The starting design was a 118-residue nanobody that sat against a helical face and a neighboring strand of its target, a bacterial GIY-YIG nuclease family protein.

Target sequence: MAQRLKVSLKPKPALTMRRVALEHERLVYVICADKKLKYPNGYSQIAYIGTTKNGIARVAASAAFRSWDVLWSRGVHSADVRIVTCRPRQGFKSWMKLERALILAFREKFGEPPMCNVQGRAMKLQDEFDRFSFDRLSRIIDTLSETGAKSEREPITDTITGGDEEEA

Starting nanobody: EVQLVESGGGLVQAGGSLRLSCAASGSGYRLQFSRWYRQAPGKQRELVASIDLGGTTNYVDSVKGRFTISRDNAENTLYLQMNSLKPEDTAVYYCWDLNFNGIIRPYWGQGTQVTVSS

Backbone model:
Amino acid sequence: MAQRLKVSLKPKPALTMRRVALEHERLVYVICADKKLKYPNGYSQIAYIGTTKNGIARVAASAAFRSWDVLWSRGVHSADVRIVTCRPRQGFKSWMKLERALILAFREKFGEPPMCNVQGRAMKLQDEFDRFSFDRLSRIIDTLSETGAKSEREPITDTITGGDEEEA
Amino acid sequence: EVQLVESGGGLVQAGGSLRLSCAASGSGYRLQFSRWYRQAPGKQRELVASIDLGGTTNYVDSVKGRFTISRDNAENTLYLQMNSLKPEDTAVYYCWDLNFNGIIRPYWGQGTQVTVSS
């Protein structure tokens, strides 16, 4: 009979990100550049808003890889990943509604969708702002757009991952 | 810290072959989304080939059928097999890897010279 192994958690950013991913199967992630990007109605570090069912590190890295040439052309040297969730849970696909709501709220505030969400210009508003408060979405967007450009950014949650890719 | 070190460059006659290697090192660093770039004198650095985490490859038209990018995950090494070399392939070749380890950022090698004589 094999003896059960104990798992020890270390207080590191990578472990914090893995715990968040494990607790939420379906997440909205936001890729934040290391500098503010110019938009029609202001500046924001938000480059991309996406969603995943599992494997946040792999999916976010893949999204960044597909968009890296655009980000590089704007002088971006690095990016980090933030997680946004909704509570209470509203059934399956609530994370897809949240993703849309954030993209639409960003477009409303800044005049365009995040620059790597190329299809966000054609996105049609439905009931997203009835389901999610625009004021709350706007505060999240403002926080993630924070102007600590060359200084350390203050995360909404310390969910930046440095850990291994999670698959399976 | 993290280092990407290229090797395998040199002088070769047109029609010849070279194999470039890029060995990645650093605690916990594993190649993820890798590319080879090259820069000829007086020109901008240009993409040559890419390989994603799942092993899907892409090439610029000028090297398709002649160059092959590959990655050995066990050895943490990226390769570029260059066949049927032409003088136009003369450049400094750079290893590049976009990595998500805490943050998303690219790492660059220092480059290796490839010179193709006619």

All structures and binding effects described here were computed, and none was tested in the laboratory. Residues are numbered sequentially along each chain, not by an antibody scheme.

In the binder's CDR1, F33 lay against target A61, S62 and F65, while R35 rested on target F65 and formed a salt bridge with target D69. L53 in CDR2 met target R58. In CDR3, W96 and L98 covered target F65 and W68, with L98 also reaching A64. Binder F100 contacted target A57 and V81, and binder I104 sat against target A64, A79 and V81. Binder R105 and P106 leaned on target S78 and W68, respectively. This nanobody was the first template, meaning the best design so far, on which new mutations were made.

## Design 1: R35->L

When R35->L was introduced, the predicted complex was far weaker. In CDR1, the arginine had laid its long side chain against target F65 and paired its charge with target D69. Leucine is shorter and uncharged, so losing the salt bridge was a plausible cause, although the variant could not be placed reliably on the target. The template kept R35.

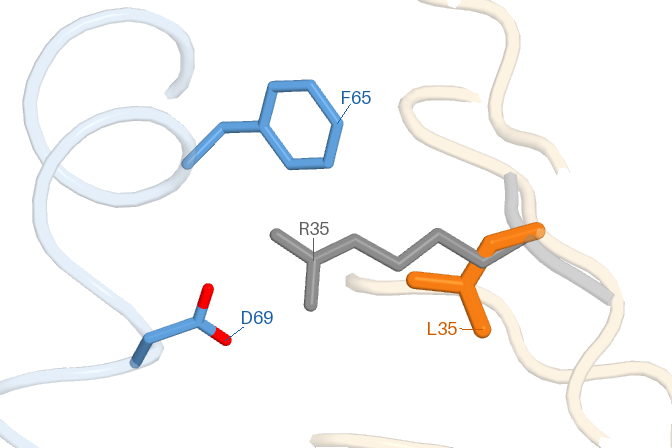
R35->L near target F65 and D69, with the variant laid onto the earlier pose, the old side chain in gray, the new one in orange and target residues in blue. In every panel, a dashed line is a polar contact in that particular model; the discussion ignores those that don't recur across predictions.

## Design 2: N101->S and I104->W

N101->S and I104->W were assessed together in CDR3. The verdict was a large predicted loss. Binder N101 had made no consistent contact, whereas I104 had fitted between the target's helix and strand and formed a backbone-to-backbone hydrogen bond with target A79. No dependable binding arrangement emerged for the variant. Tryptophan may have been too bulky for that space, but its effect could not be separated from the serine's. Neither was kept.

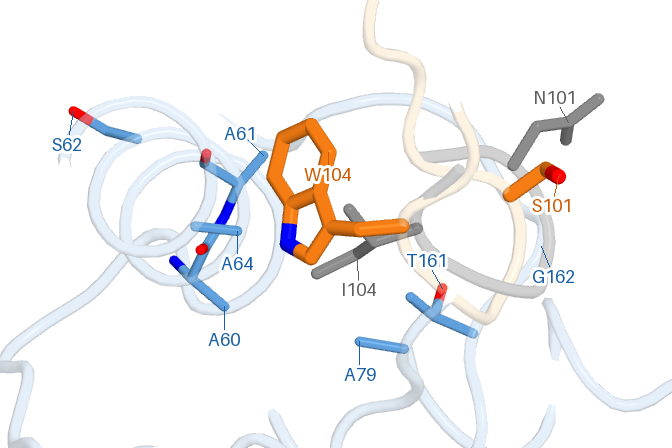
I104->W and N101->S laid onto the earlier pose, with target residues including A60, A61, A64 and A79.

## Design 3: L53->Y

The L53->Y variant was predicted to bind more tightly than the template. Like the leucine, the tyrosine in CDR2 lay against target R58, but the binder shifted and its D52 came into contact with target F65. An aromatic ring offers arginine a broad surface and the possibility of a cation-pi interaction, so either the ring or the altered seating could have helped. This design became the template.

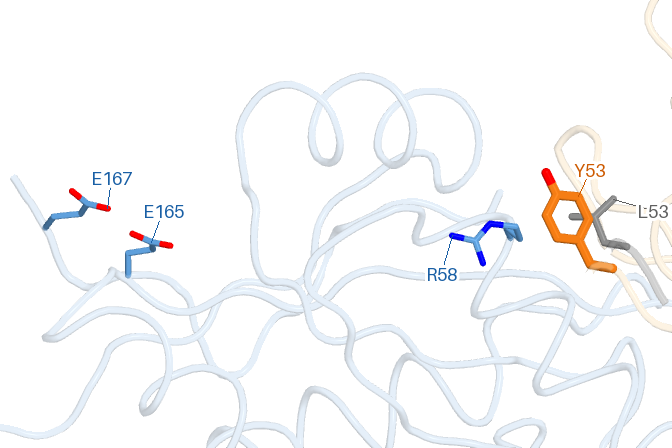
L53->Y with target R58, E165 and E167.

## Design 4: L98->F and I103->N

With L98->F and I103->N introduced in CDR3, the modeled complex was much weaker. Binder L98 had nestled among target A64, F65 and W68, while I103 had only grazed target S78, A79 and D80. The variant had no trustworthy pose from which to read new contacts. A rigid phenyl ring might have crowded the helix, or the polar asparagine might have unsettled the binder's loop. Both were dropped.

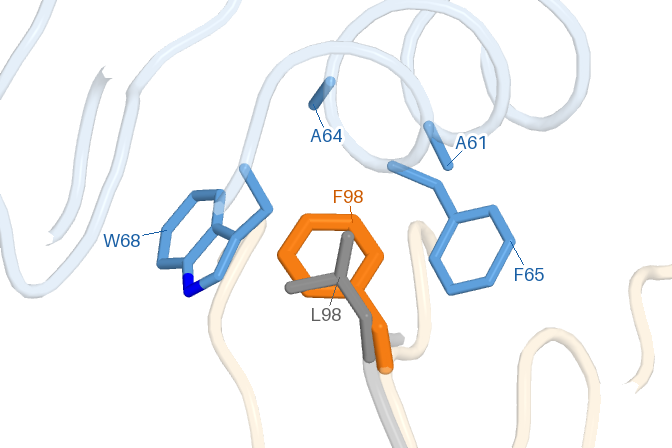
L98->F laid onto the earlier pose, with target A61, A64, F65 and W68.

## Design 5: G102->L

For G102->L, the computed verdict was a large loss. This CDR3 glycine had just brushed target D80, and the leucine found no lasting partner. The binder moved, and its F100 lost a contact with target M17 that had been present in the template. Glycine allows backbone angles that other residues disfavor, so it may have mattered mainly for the shape of the loop. G102 stayed.

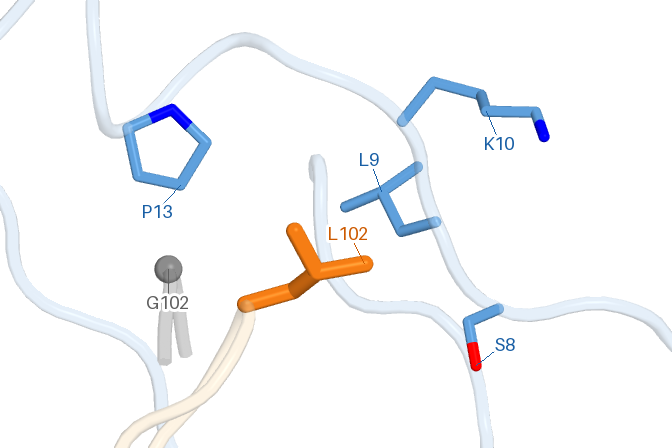
G102->L with the old binder laid onto the new pose, showing target S8, L9, K10 and P13.

## Design 6: F100->V

The F100->V variant was expected to bind less tightly than the template. From CDR3, the phenylalanine had spanned target M17, A57 and V81, whereas the valine reached only target A61. Binder R35 gained a hydrogen bond to the backbone of target F65, but this did not compensate. Valine was probably too short to bridge the nonpolar patch between helix and strand, and F100 was retained.

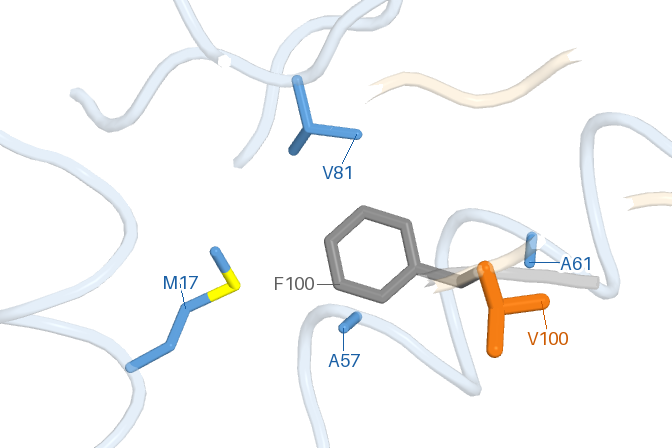
F100->V with target M17, A57, A61 and V81.

## Design 7: F33->Y and Y53->L

When F33->Y and Y53->L were introduced, predicted binding fell sharply. In a shifted pose, the CDR1 tyrosine kept the phenylalanine's contacts with target S62 and F65 but lost A61, and the CDR2 leucine still met target R58. Undoing the earlier gain at position 53 probably contributed, and the added hydroxyl at 33 may have fitted poorly against the helix. The template was unchanged.

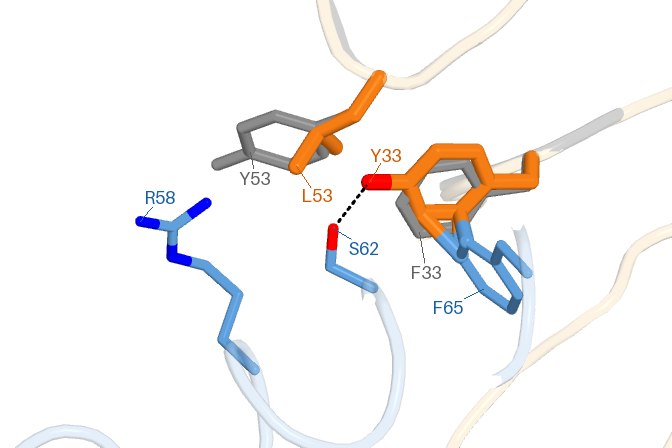
F33->Y and Y53->L with the old binder laid onto the new pose, showing target R58, S62 and F65.

## Design 8: G102->L and R105->Q

G102->L was evaluated with R105->Q, and the verdict was a large predicted loss. In place of the glycine's faint contact with target D80, the leucine met target L15, while the glutamine lay against target S78 as the arginine had. As in design 5, the pose changed and binder F100 parted from target M17. Since G102->L had done similar harm alone, little could be learned about R105->Q. Neither CDR3 mutation was carried forward.

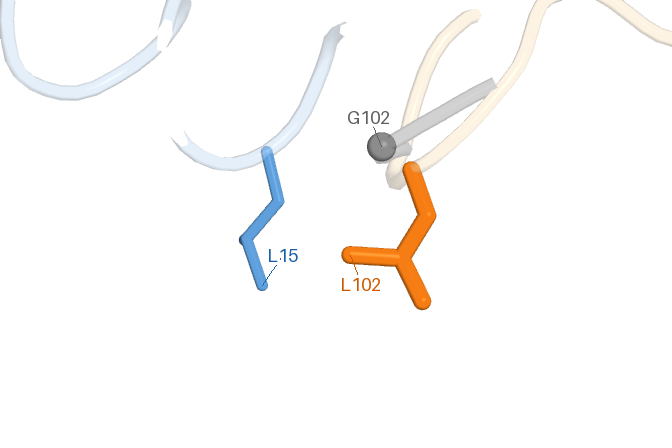
G102->L and target L15, with the old binder laid onto the new pose.

## Design 9: F33->L and S34->N

The variant carrying F33->L and S34->N in CDR1 was predicted to bind far more tightly than the template. The leucine kept contact with target A61 and F65 but gave up S62. The asparagine lightly touched target F65, where the serine had made no regular contact.

Elsewhere, binder R35 gained a hydrogen bond to the backbone of target F65, and binder Y53 and F100 both reached target A61. A smaller side chain at 33 may have let the surrounding loops settle closer to the helix, or the asparagine may have adjusted CDR1, so the credit belonged to the pair. Both joined Y53 in the new template.

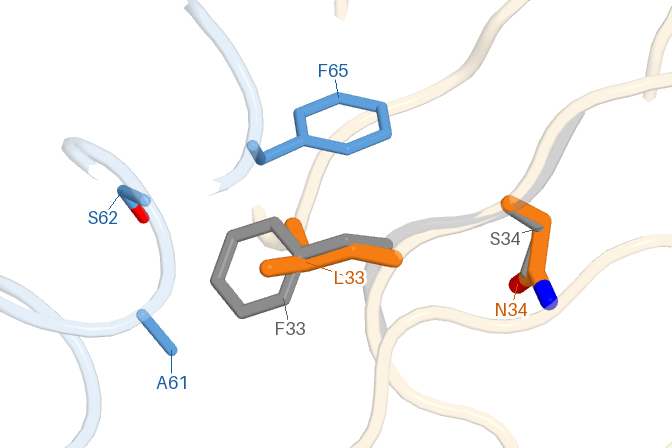
F33->L and S34->N with the old binder laid onto the new pose, showing target A61, S62 and F65.

## Design 10: S50->G and I104->V

Introducing S50->G and I104->V made the modeled complex much weaker. In CDR2, the glycine lost the serine's glancing contact with target F65. In CDR3, the valine met target L15 instead of A64, A79 and V81, and the backbone hydrogen bond with A79 disappeared. As the pose shifted, binder D52 left target F65 and binder F100 left target V81. Valine may have underfilled the isoleucine's site, though a more flexible CDR2 could also have been responsible. Both mutations were discarded.

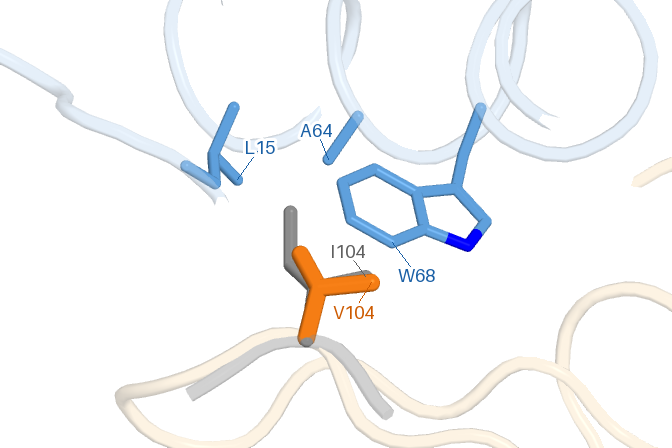
I104->V with the old binder laid onto the new pose, showing target L15, A64 and W68.

## Design 11: I103->L

For I103->L, the computed verdict was neutral. The CDR3 isoleucine had skimmed target S78, A79 and D80, and the leucine made fuller contact with target D80 and P155. That added packing brought no clear benefit, perhaps because it lay at the rim of the interface. The template kept I103.

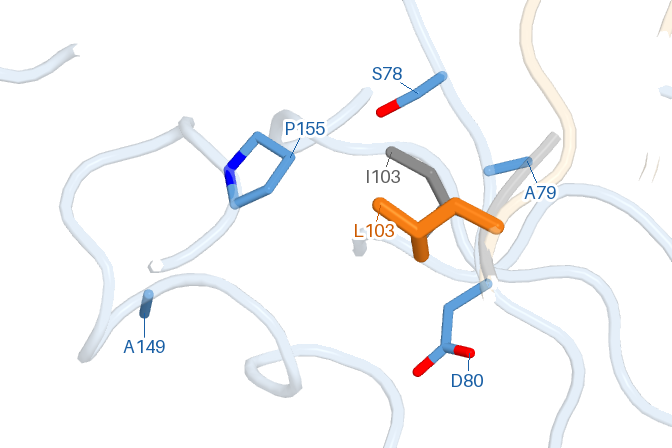
I103->L with target S78, A79, D80, A149 and P155.

## Design 12: L33->I

The L33->I variant was expected to bind far less tightly than the template. The isoleucine kept target A61 and F65 and added S62, but the binder moved. Its Y53 gained a hydrogen bond to target R58, and its I103 and I104 settled against target S78 and A60, respectively. However, binder R35 lost both its packing and its backbone hydrogen bond with target F65, and Y53 lost target A61.

Isoleucine has the same volume as leucine but branches closer to the backbone, which may have disturbed the fit of CDR1 against the helix. The new contacts apparently counted for less than those lost, and L33 stayed.

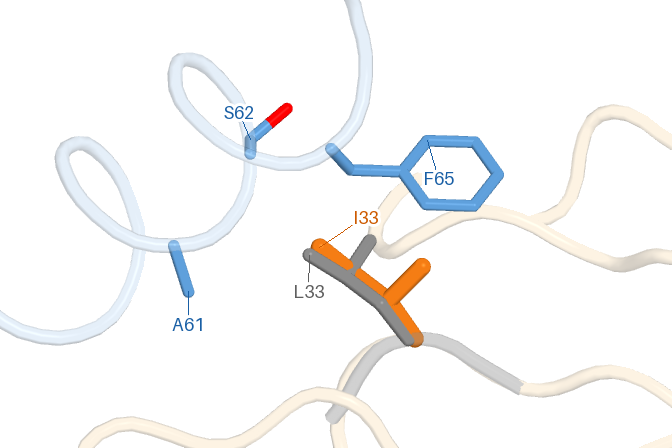
L33->I with the old binder laid onto the new pose, showing target A61, S62 and F65.

## Design 13: L33->F and Y53->L

When L33->F and Y53->L were introduced, the predicted complex was weaker. The pose shifted, the phenylalanine regained target S62 alongside A61 and F65, and the leucine at 53 held target R58 but lost A61. This design differed from the start only by S34->N, so the asparagine alone could not match the template. The cost of each reversion remained unresolved, and neither was kept.

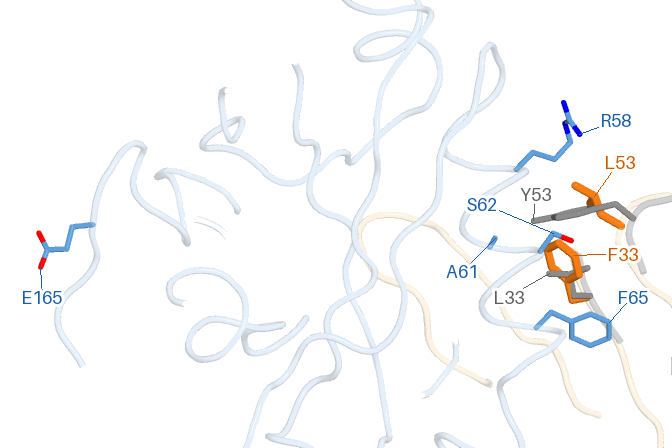
L33->F and Y53->L with target R58, A61, S62, F65 and E165.

## Design 14: I104->Y and P106->F

I104->Y and P106->F were assessed as a pair, and the verdict was a large predicted loss. Binder I104 had tied CDR3 to the target's strand, and P106 had rested on target W68. With the aromatic replacements, the binder found no convincing position. Tyrosine may have overfilled the site at 104, and removing proline may have loosened the loop, but no contacts were available to decide between these explanations. The template remained as it was.

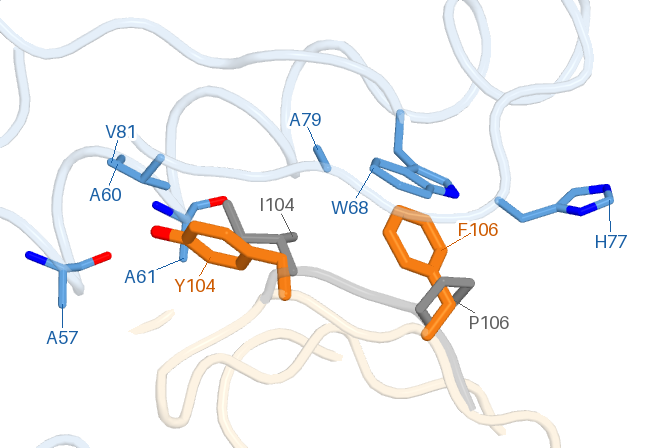
I104->Y and P106->F laid onto the earlier pose, with target residues including W68, H77, A79 and V81.

## Design 15: F100->I and I103->F

The variant with F100->I and I103->F in CDR3 was predicted to bind less well than the template. The isoleucine at 100 kept target A57 and A61 and added L15, but lost M17 and V81. The phenylalanine at 103 met target A149 in place of the light contacts around D80. Binder I104 gained target A60, while binder Y53 lost target A61. As with valine in design 6, a shorter side chain at 100 failed to reach the strand, which may explain the loss, although the mutation at 103 could have contributed. Neither was adopted.

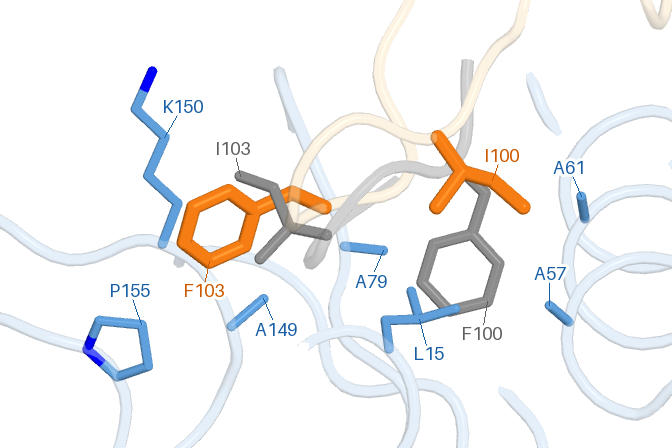
F100->I and I103->F with target residues including L15, A57, A61 and A149.

## The final design and what the target favors

Design 9 was the best overall. It carried F33->L, S34->N and L53->Y and was predicted to bind far better than the starting nanobody. Its interface was modeled with confidence and included a hydrogen bond from the binder's framework residue Y37 to target D69.

Final nanobody: EVQLVESGGGLVQAGGSLRLSCAASGSGYRLQLNRWYRQAPGKQRELVASIDYGGTTNYVDSVKGRFTISRDNAENTLYLQMNSLKPEDTAVYYCWDLNFNGIIRPYWGQGTQVTVSS

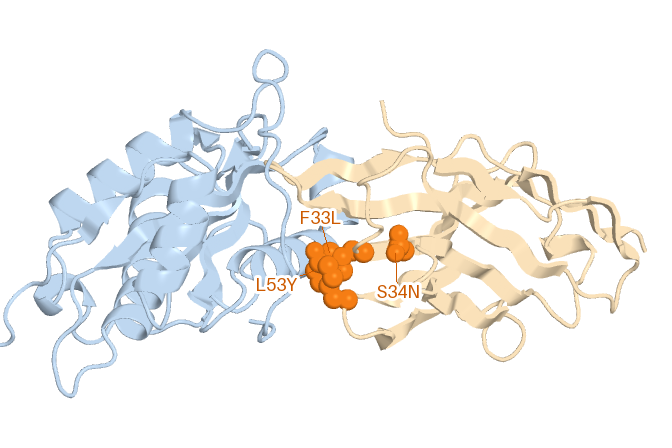
The whole final complex, with the target in pale blue, the binder in pale orange and the side chains from F33->L, S34->N and L53->Y as orange spheres.

The predictions favored a close, largely nonpolar fit over the target's helical face at A61, A64, F65 and W68, supplied by binder L33, W96, L98 and P106. At position 33, leucine accompanied by N34 did best. Around this patch they favored arginine at binder position 35, to pair with target D69, and tyrosine at 53, to lie against target R58 and A61. Toward the target's strand, they favored the reach of phenylalanine at 100 and a medium-sized isoleucine at 104, with its backbone bonded to target A79. Glycine was preferred to leucine at 102, while 103 accepted either isoleucine or leucine.

The predictions argued against replacing the charged R35 with leucine, putting beta-branched isoleucine at 33 or shortening F100. Designs with larger aromatics at 98, 104 or 106, valine at 104 or tyrosine at 33 also fared poorly, though each carried a second mutation that may have shared the blame. Overall, added contacts at the rim appeared to matter less than keeping CDR1 seated on the helix and CDR3 against the strand.